# Mutating a minibinder against a DUF4911 protein

The target is a DUF4911 domain-containing protein from Negativicutes, or possibly one domain of it.

Target sequence: MNEIIKLKISPKNINFFNRIMEGYEYLGVVTTLDKNAGILIISTTKDFYEDVLGIVENMPIPVIRIKSS

Starting binder sequence: MRRSRGGESEEERRERARLKRELRWMRKLMPLAREYFIEEGFELRKALAEAESEEEKEEALRKMKEFQEDVFEIYRHFFRKYREVLRELRELS

This is the structural model for those sequences.
């Protein structure tokens, strides 16, 4: 996997976010970088990158996409 | 508005495909969210049942109220977005 999407969400929503993303089994891997700050990444592929963005952009919780590094 | 039948622009075709993918993802999202709400609700009720002090009971009840409000807000945002995507897709056809 060589595509990374970095996100910030409220820490209270991390479990919800992880559970939703697990339901889309083929998209990639979610890693929590800092659970107190709500910083997550999604590791995915070129083939699924657009799909992952569509799901994230349509999440029914506030999600802020942040630039890597 | 009138469109020629084989003449949908490449931009319109990409937008239609994007909106259809968004609908497909959103239709799967609600059952997943419902399962999460049932499980989280169970964990909150368990915490209340296991609370021993009045302080623990009050905290458990407060978390349950906050959770109910969060669930309501999530449903509201989801359906607003879902209807918007449907409207946009209809406008392209």
């Amino acid at each position: 996997m060589n595509e990374i999407i970095k996100l910030k969400i409220s820490p209270k929503n991390i479990n919800f976010f992880n559970r939703i993303m697990e339901g889309y089994e083929y998209l990639g891997v979610v890693t929590t970088l800092d659970k107190n700050a709500g910083i997550l990444i999604i590791s995915t592929t070129k083939d699924f990158y657009e799909d992952v963005l569509g799901i994230v952009e349509n999440m029914p919780i506030p999600v802020i996409r942040i630039k890597s590094s | 508005m009138r469109r020629s039948r084989g003449g949908e622009s490449e931009e319109e075709r990409r937008e239609r495909a994007r909106l259809k993918r968004e609908l497909r993802w959103m239709r799967k999202l609600m059952p997943l969210a419902r399962e999460y709400f049932i499980e989280e609700g169970f964990e909150l009720r368990k915490a209340l049942a296991e609370a021993e002090s009045e302080e623990e009971k009050e905290e458990a009840l407060r978390k349950m109220k906050e959770f109910q409000e969060d669930v309501f807000e999530i449903y509201r945002h989801f359906f607003r977005k879902y209807r918007e995507v449907l409207r946009e897709l209809r406008e392209l056809s």

All structures and binding outcomes described here were computed, not measured.

## The interface edge and binder position 29

The first design changed arginine 24 to lysine in the binder's first helix and lysine 81 to tyrosine in its second, and it ranked far worse than the start. Arg24 had made no steady contact, whereas Lys81 had hydrogen-bonded to the backbone of target Glu57 and rested against target Asn58. The new complex could not be modelled reliably, so neither mutation could be singled out, and the starting binder remained the running best.

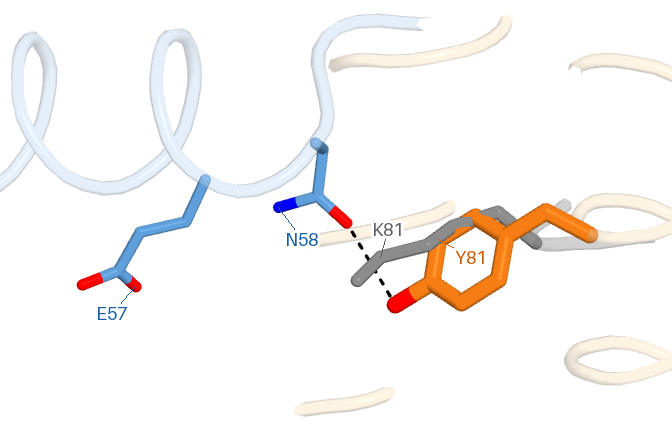
Lysine 81 to tyrosine near target Glu57 and Asn58, with the old side chain in gray, the new one in orange and target residues in blue. The close-ups each come from a single predicted structure, whose polar contacts are dashed; the text goes by what most predictions agree on, which may be fewer bonds.

Mutating valine 85 to isoleucine, in the second helix, was predicted to diminish binding. Neither side chain touched the target consistently. Elsewhere, binder Glu22 lost contact with target Asn58, but the contacts did not show how one extra carbon at position 85 would cause that. The mutation was dropped.

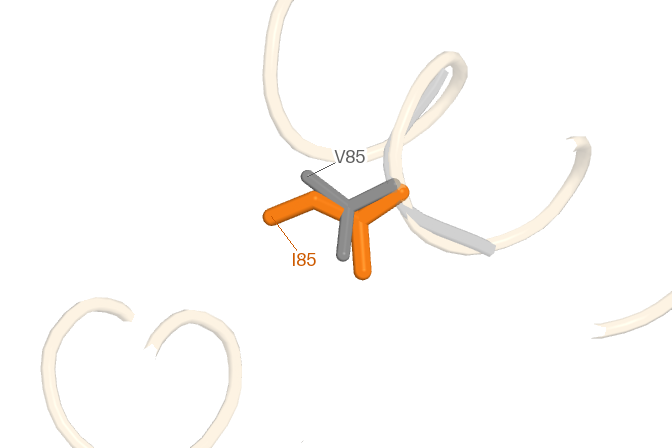
Valine 85 to isoleucine, with the old binder laid onto the new pose and no target residue close enough to draw.

With leucine 29 changed to valine, in the first helix, predicted binding was weaker. Valine kept leucine's contacts with target Ile20 and Pro60, but the binder's backbone at positions 25 and 29 stopped hydrogen-bonding to target Tyr24. The shorter side chain may have seated this version of the helix less well, despite new contacts from binder Trp25 and Met30. Leucine stayed.

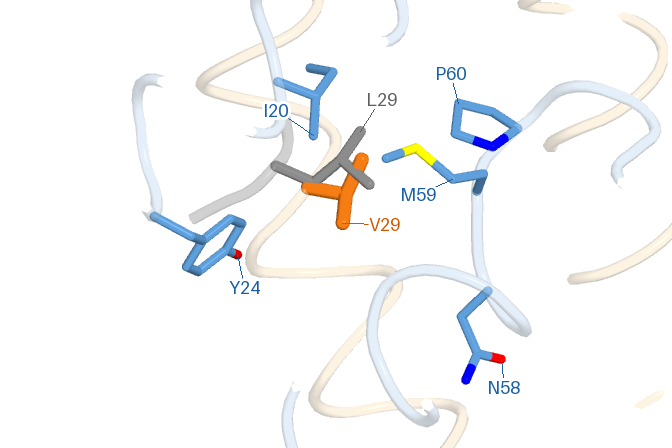
Leucine 29 to valine among target Ile20, Tyr24, Asn58, Met59 and Pro60.

Changing leucine 29 to methionine gave a predicted gain. Leucine had lain against target Ile20 and Pro60, with a backbone hydrogen bond to Tyr24; methionine instead reached the target's Tyr24, Ile55, Asn58 and Met59. Its long, flexible side chain probably adapted well to this largely hydrophobic patch. This design became the running best.

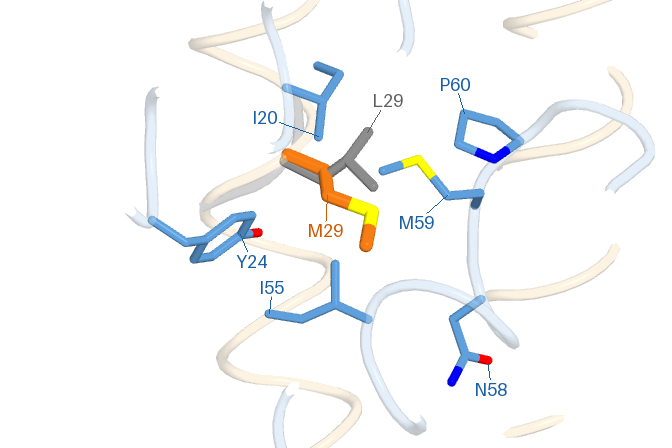
Leucine 29 to methionine among target Ile20, Tyr24, Ile55, Asn58, Met59 and Pro60.

## Along the target's helices

Aspartate 70 to asparagine, in the binder's second helix, was predicted to boost binding. Aspartate had formed a salt bridge with target Lys12. Asparagine gave that up, stayed against Lys12 and hydrogen-bonded to target Asn13. An amide can both donate and accept hydrogen bonds and costs less to remove from water than a carboxylate, which may have outweighed the lost charge pair. Asn70 was carried forward.

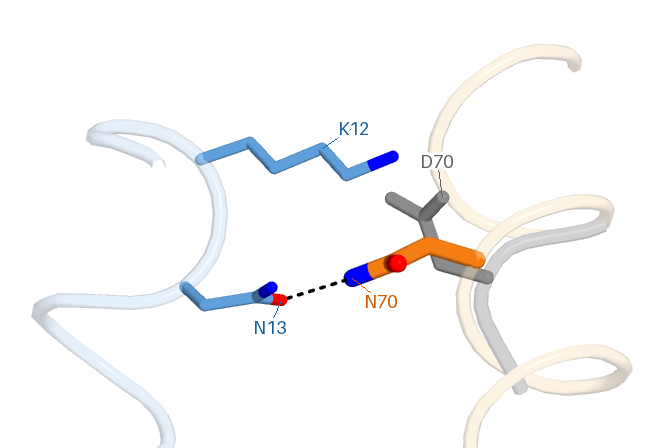
Aspartate 70 to asparagine beside target Lys12 and Asn13.

The design that changed arginine 21 to tryptophan, in the first helix, ranked worse. Arginine had held no lasting contact, while tryptophan lay across target Glu50, Asp51 and Gly54. More contact was therefore not enough: a large, mostly nonpolar ring was probably a poorer neighbor for these acidic residues than a positive side chain. Arg21 was retained.

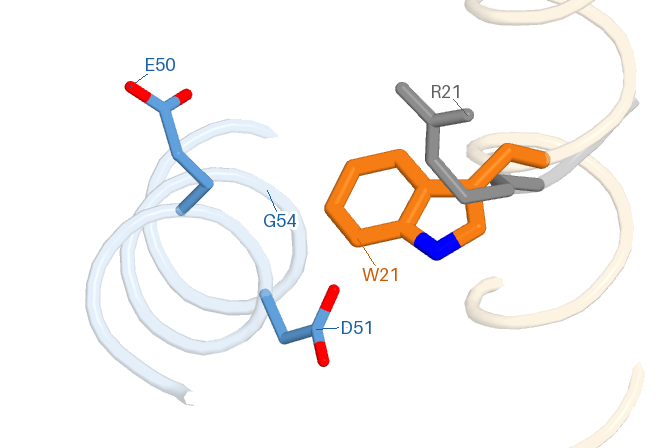
Arginine 21 to tryptophan near target Glu50, Asp51 and Gly54.

One turn along the helix, tryptophan 25 to isoleucine made predicted binding stronger. Tryptophan had covered target Tyr24, Asp51, Gly54 and Ile55. Isoleucine touched only Gly54 and Ile55, and the backbone hydrogen bond to Tyr24 persisted.

Binder Arg21 now formed a salt bridge with target Asp51 and a hydrogen bond to the backbone of target Glu50. Binder Met29 also met target Ile20, which binder Leu32 left. Removing the bulky ring plausibly opened the acidic patch to arginine while preserving hydrophobic contact. Ile25 joined the running best.

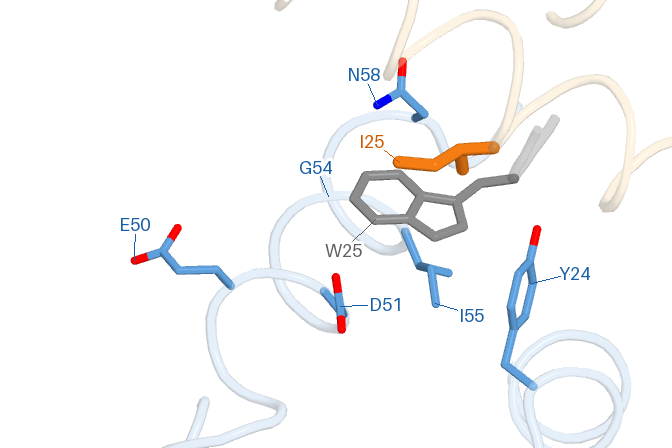
Tryptophan 25 to isoleucine, with target Tyr24, Glu50, Asp51, Gly54, Ile55 and Asn58.

## Around target Asn58 and Pro60

Phenylalanine 78 to tyrosine, in the second helix, left predicted binding about the same. Both rings rested on Pro60 in a target loop, and the added hydroxyl found no hydrogen-bonding partner on the target. The running best kept phenylalanine.

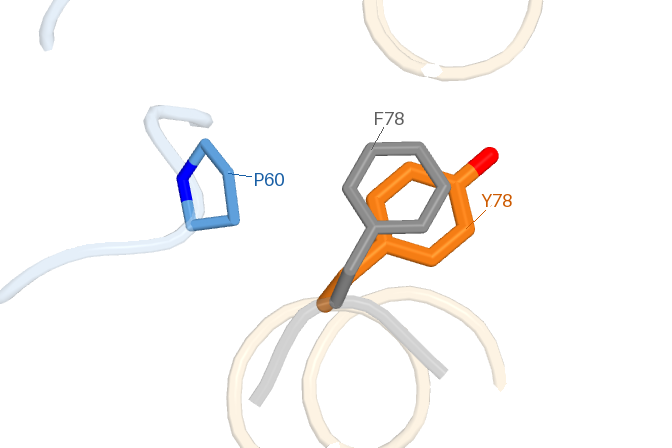
Phenylalanine 78 to tyrosine against target Pro60.

Two mutations in the first helix, glutamate 22 to aspartate and methionine 26 to lysine, together produced a predicted gain. Glu22 had touched target Asn58, and Met26 had only grazed it. Both new side chains lay against Asn58 and hydrogen-bonded to it, and binder Ile25 gained contact with it too. A carboxylate and an amine can satisfy opposite sides of an amide, which may explain the result. Neither mutation was tested alone, and both were carried forward.

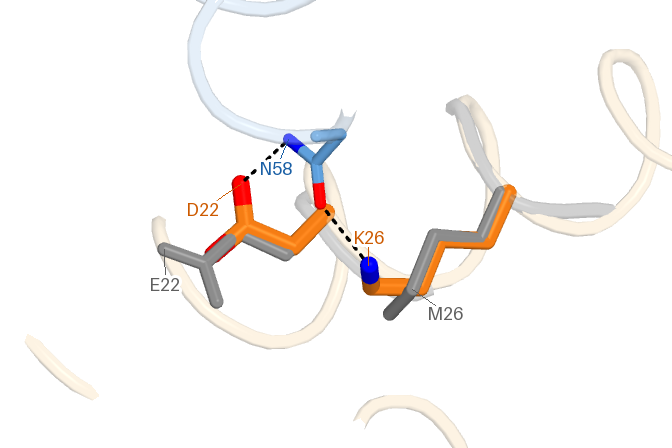
Glutamate 22 to aspartate and methionine 26 to lysine around target Asn58.

The next design combined isoleucine 74 to alanine with phenylalanine 78 to methionine, and it ranked far worse. Ile74 had spanned target Phe16, Pro60 and Ile61, whereas alanine scarcely reached Pro60. Methionine still met Pro60, as phenylalanine had. Binder Met29 also lost target Pro60, and binder Asn70 slipped away from target Lys12. A gap in the hydrophobic packing at position 74 was a plausible cause, although the pairing prevented a firm assignment. Both mutations were discarded.

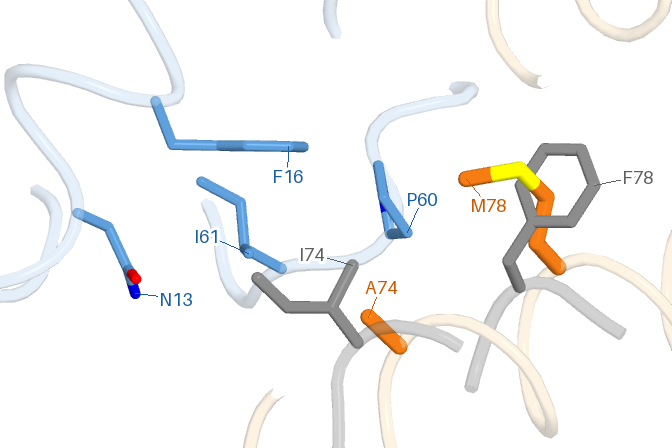
Isoleucine 74 to alanine and phenylalanine 78 to methionine, with target Asn13, Phe16, Pro60 and Ile61.

Histidine 77 to tyrosine, also in the second helix, brought no clear change in rank. Histidine had touched only target Pro60, and tyrosine extended along the loop to Ile61 and Pro62. Meanwhile, binder Ile25 lost its backbone hydrogen bond to target Tyr24, and binder Lys28 lost its bond to the backbone of target Gly23. Gains and losses may have cancelled, and histidine stayed.

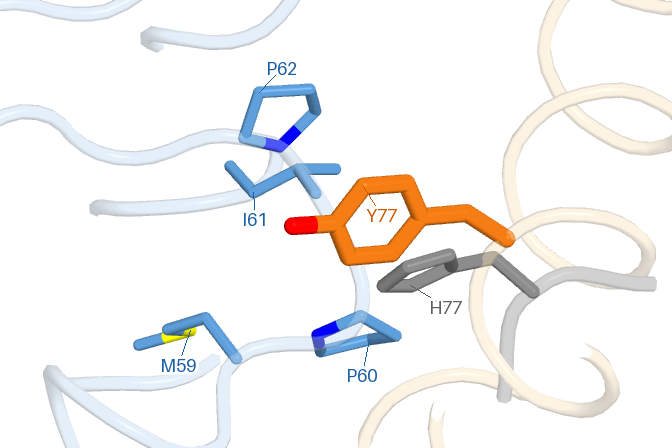
Histidine 77 to tyrosine beside target Met59, Pro60, Ile61 and Pro62.

Predicted binding was similarly unmoved by histidine 77 to methionine. Methionine kept the contact with target Pro60 and added Ile61, with no losses elsewhere. This suggested that extra coverage of the loop from position 77 was simply worth little. The running best was unchanged.

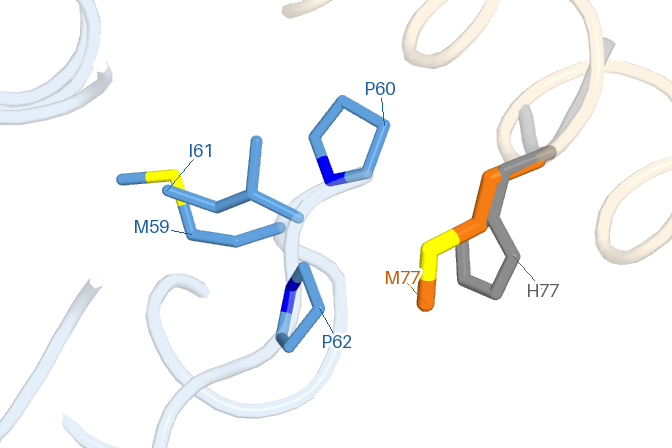
Histidine 77 to methionine beside target Met59, Pro60, Ile61 and Pro62.

Pairing arginine 27 to alanine with histidine 77 to tyrosine gave a design that ranked about level with the running best. Position 27, in the first helix, had no steady target contact with either side chain. Tyr77 again extended from target Pro60 to Ile61 and Pro62, and the hydrogen bonds from binder positions 25 and 28 again disappeared. Alanine made no evident difference, and neither mutation was kept.

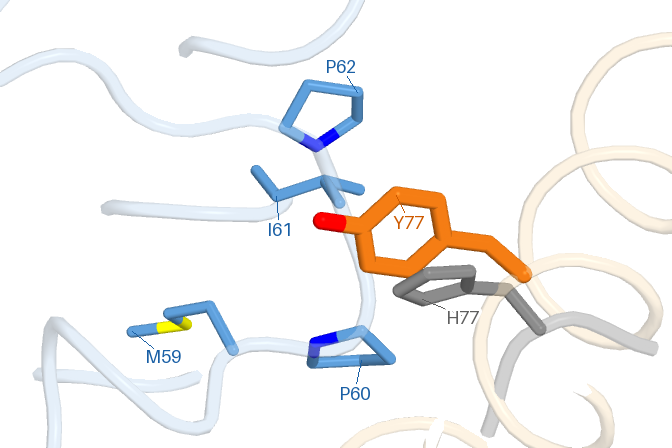
Histidine 77 to tyrosine in the double mutant, with target Met59, Pro60, Ile61 and Pro62.

Methionine 29 to valine yielded neither a predicted gain nor a predicted loss. By now methionine touched target Ile20, Tyr24, Asn58, Met59 and Pro60. Valine gave up Asn58, Met59 and the backbone hydrogen bond to Tyr24, while binder Met30 and His77 made new contacts along the target's Pro60 loop.

Valine had ranked below leucine in the starting binder, and leucine below methionine, so the value of this position apparently depended on its surroundings. The mutations adopted since then may have made its length less important. Met29 remained.

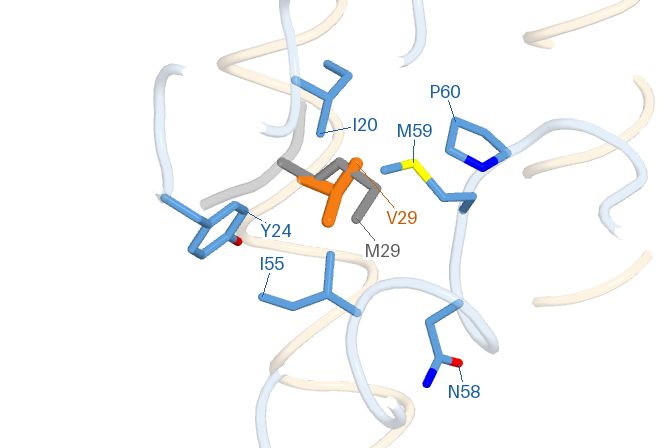
Methionine 29 to valine among target Ile20, Tyr24, Ile55, Asn58, Met59 and Pro60.

## The surface around target Phe16, Arg19 and Tyr24

Replacing tyrosine 36 with arginine, in the first helix, was predicted to diminish binding. The tyrosine ring had lain against target Asn15, Phe16 and Arg19. Arginine hydrogen-bonded to the backbone of Arg19 and still touched that residue, but it left the other two and brought like charges close together. Repulsion and lost aromatic packing probably outweighed the new bond. Tyrosine was retained.

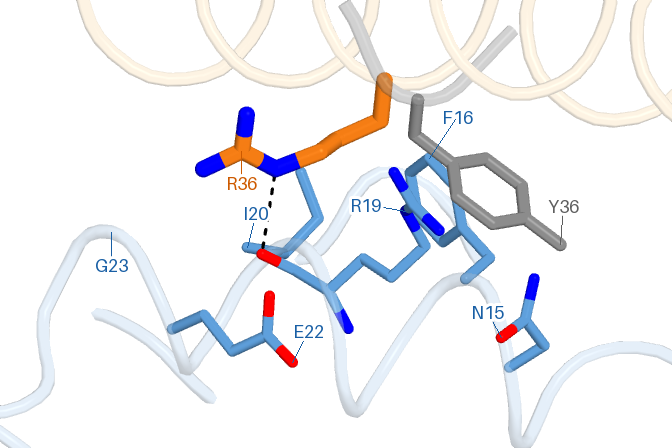
Tyrosine 36 to arginine, with target Asn15, Phe16, Arg19, Ile20, Glu22 and Gly23.

Phenylalanine 37 to isoleucine together with isoleucine 74 to leucine resulted in a predicted loss. These positions approached target Phe16 from the binder's first and second helices. Ile37 no longer reached it, while Leu74 kept target Phe16 and Pro60 but lost Ile61. The pattern suggested that shape mattered here as well as hydrophobicity, though the two effects could not be separated. The pair was set aside.

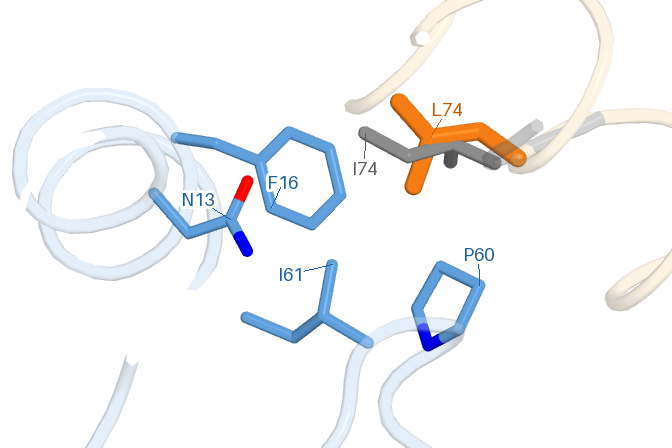
Isoleucine 74 to leucine in the double mutant, with target Asn13, Phe16, Pro60 and Ile61.

After isoleucine 25 was changed to histidine, predicted binding was weaker. Histidine preserved the contacts with target Gly54, Ile55 and Asn58 and the backbone hydrogen bond to Tyr24, although binder Met29 lost target Ile20 and its own bond to Tyr24. Like tryptophan before it, a flat ring with polar nitrogen may have suited this spot less than a compact aliphatic side chain. Ile25 stayed.

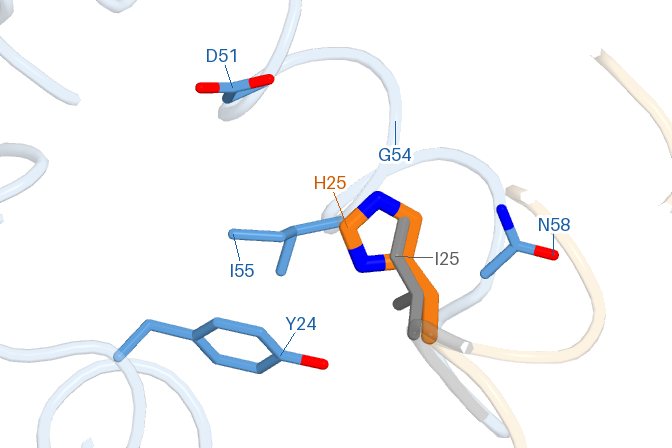
Isoleucine 25 to histidine, with target Tyr24, Asp51, Gly54, Ile55 and Asn58.

A design carrying proline 31 to valine and histidine 77 to tyrosine ranked much like the running best. Neither proline nor valine engaged the target, and Tyr77 once more added target Ile61 and Pro62 to the Pro60 contact. Removing a proline can regularize a helix, but this design fared no differently from Tyr77 alone. Neither mutation was adopted.

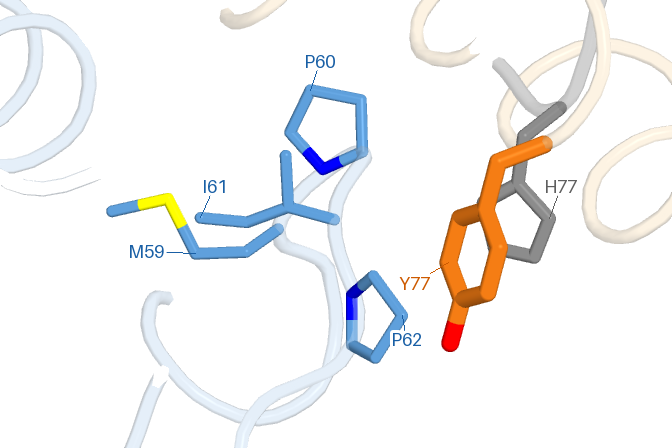
Histidine 77 to tyrosine in this double mutant, with target Met59, Pro60, Ile61 and Pro62.

Lysine 28 to glutamate and leucine 32 to glutamate, both in the first helix, left predicted binding essentially unchanged. Lys28 had hydrogen-bonded to the backbone of target Gly23 and touched Tyr24, and Leu32 had rested on both. Glu28 made no steady contact, while Glu32 formed a salt bridge with target Arg19. The new charge pair may have offset the lost contacts, and the running best stood.

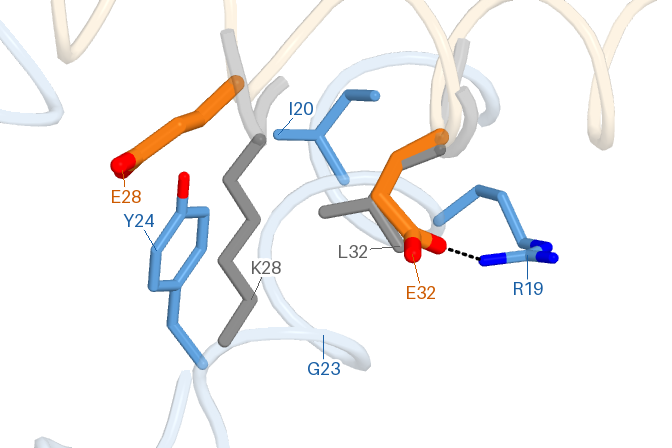
Leucine 32 to glutamate and lysine 28 to glutamate, with target Arg19, Ile20, Gly23 and Tyr24.

## What this target wants from a binder

The best design overall carried Asp22, Ile25, Lys26, Met29 and Asn70. It ranked far better than the start, and its interface was predicted with confidence.

Final binder sequence: MRRSRGGESEEERRERARLKRDLRIKRKMMPLAREYFIEEGFELRKALAEAESEEEKEEALRKMKEFQENVFEIYRHFFRKYREVLRELRELS

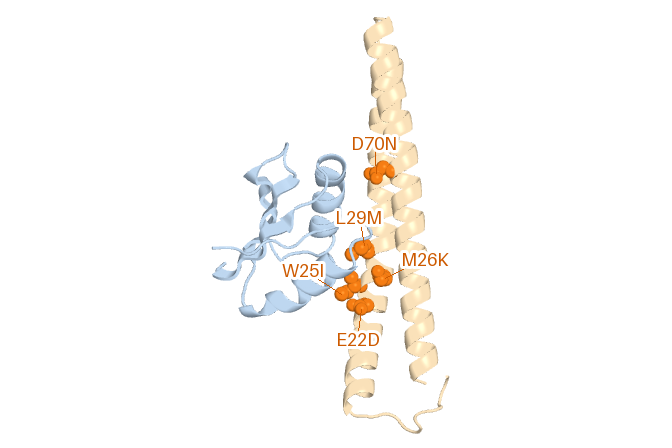
The final complex, with the target in pale blue, the binder in pale orange and the side chains that differ from the start as orange spheres.

The predictions favored well-fitted hydrophobic side chains over the target's Phe16, Ile20, Ile55 and Pro60 loop. On the binder, that meant aromatic Tyr36 and Phe37 against target Phe16, Ile74 spanning Phe16 and the loop, and compact Ile25 against target Gly54 and Ile55. Methionine was preferred at binder position 29, although valine matched it once the other mutations were present.

Around this core, the predictions favored matched polar groups: binder Asp22 and Lys26 together at target Asn58, and neutral Asn70 at target Lys12 and Asn13. Target Arg19 paired with binder Glu39 and accepted a further acidic neighbor. Binder positions 27, 31 and 77 tolerated the changes tried, as did position 78 with tyrosine, but none offered a gain.

The predictions argued against tryptophan at binder position 21, the rings tried at 25, a positive charge at 36 beside target Arg19, and the paired mutations that thinned the packing around target Phe16. They also disfavored isoleucine at binder position 85 and the combination of Lys24 with Tyr81, for reasons that remained unclear.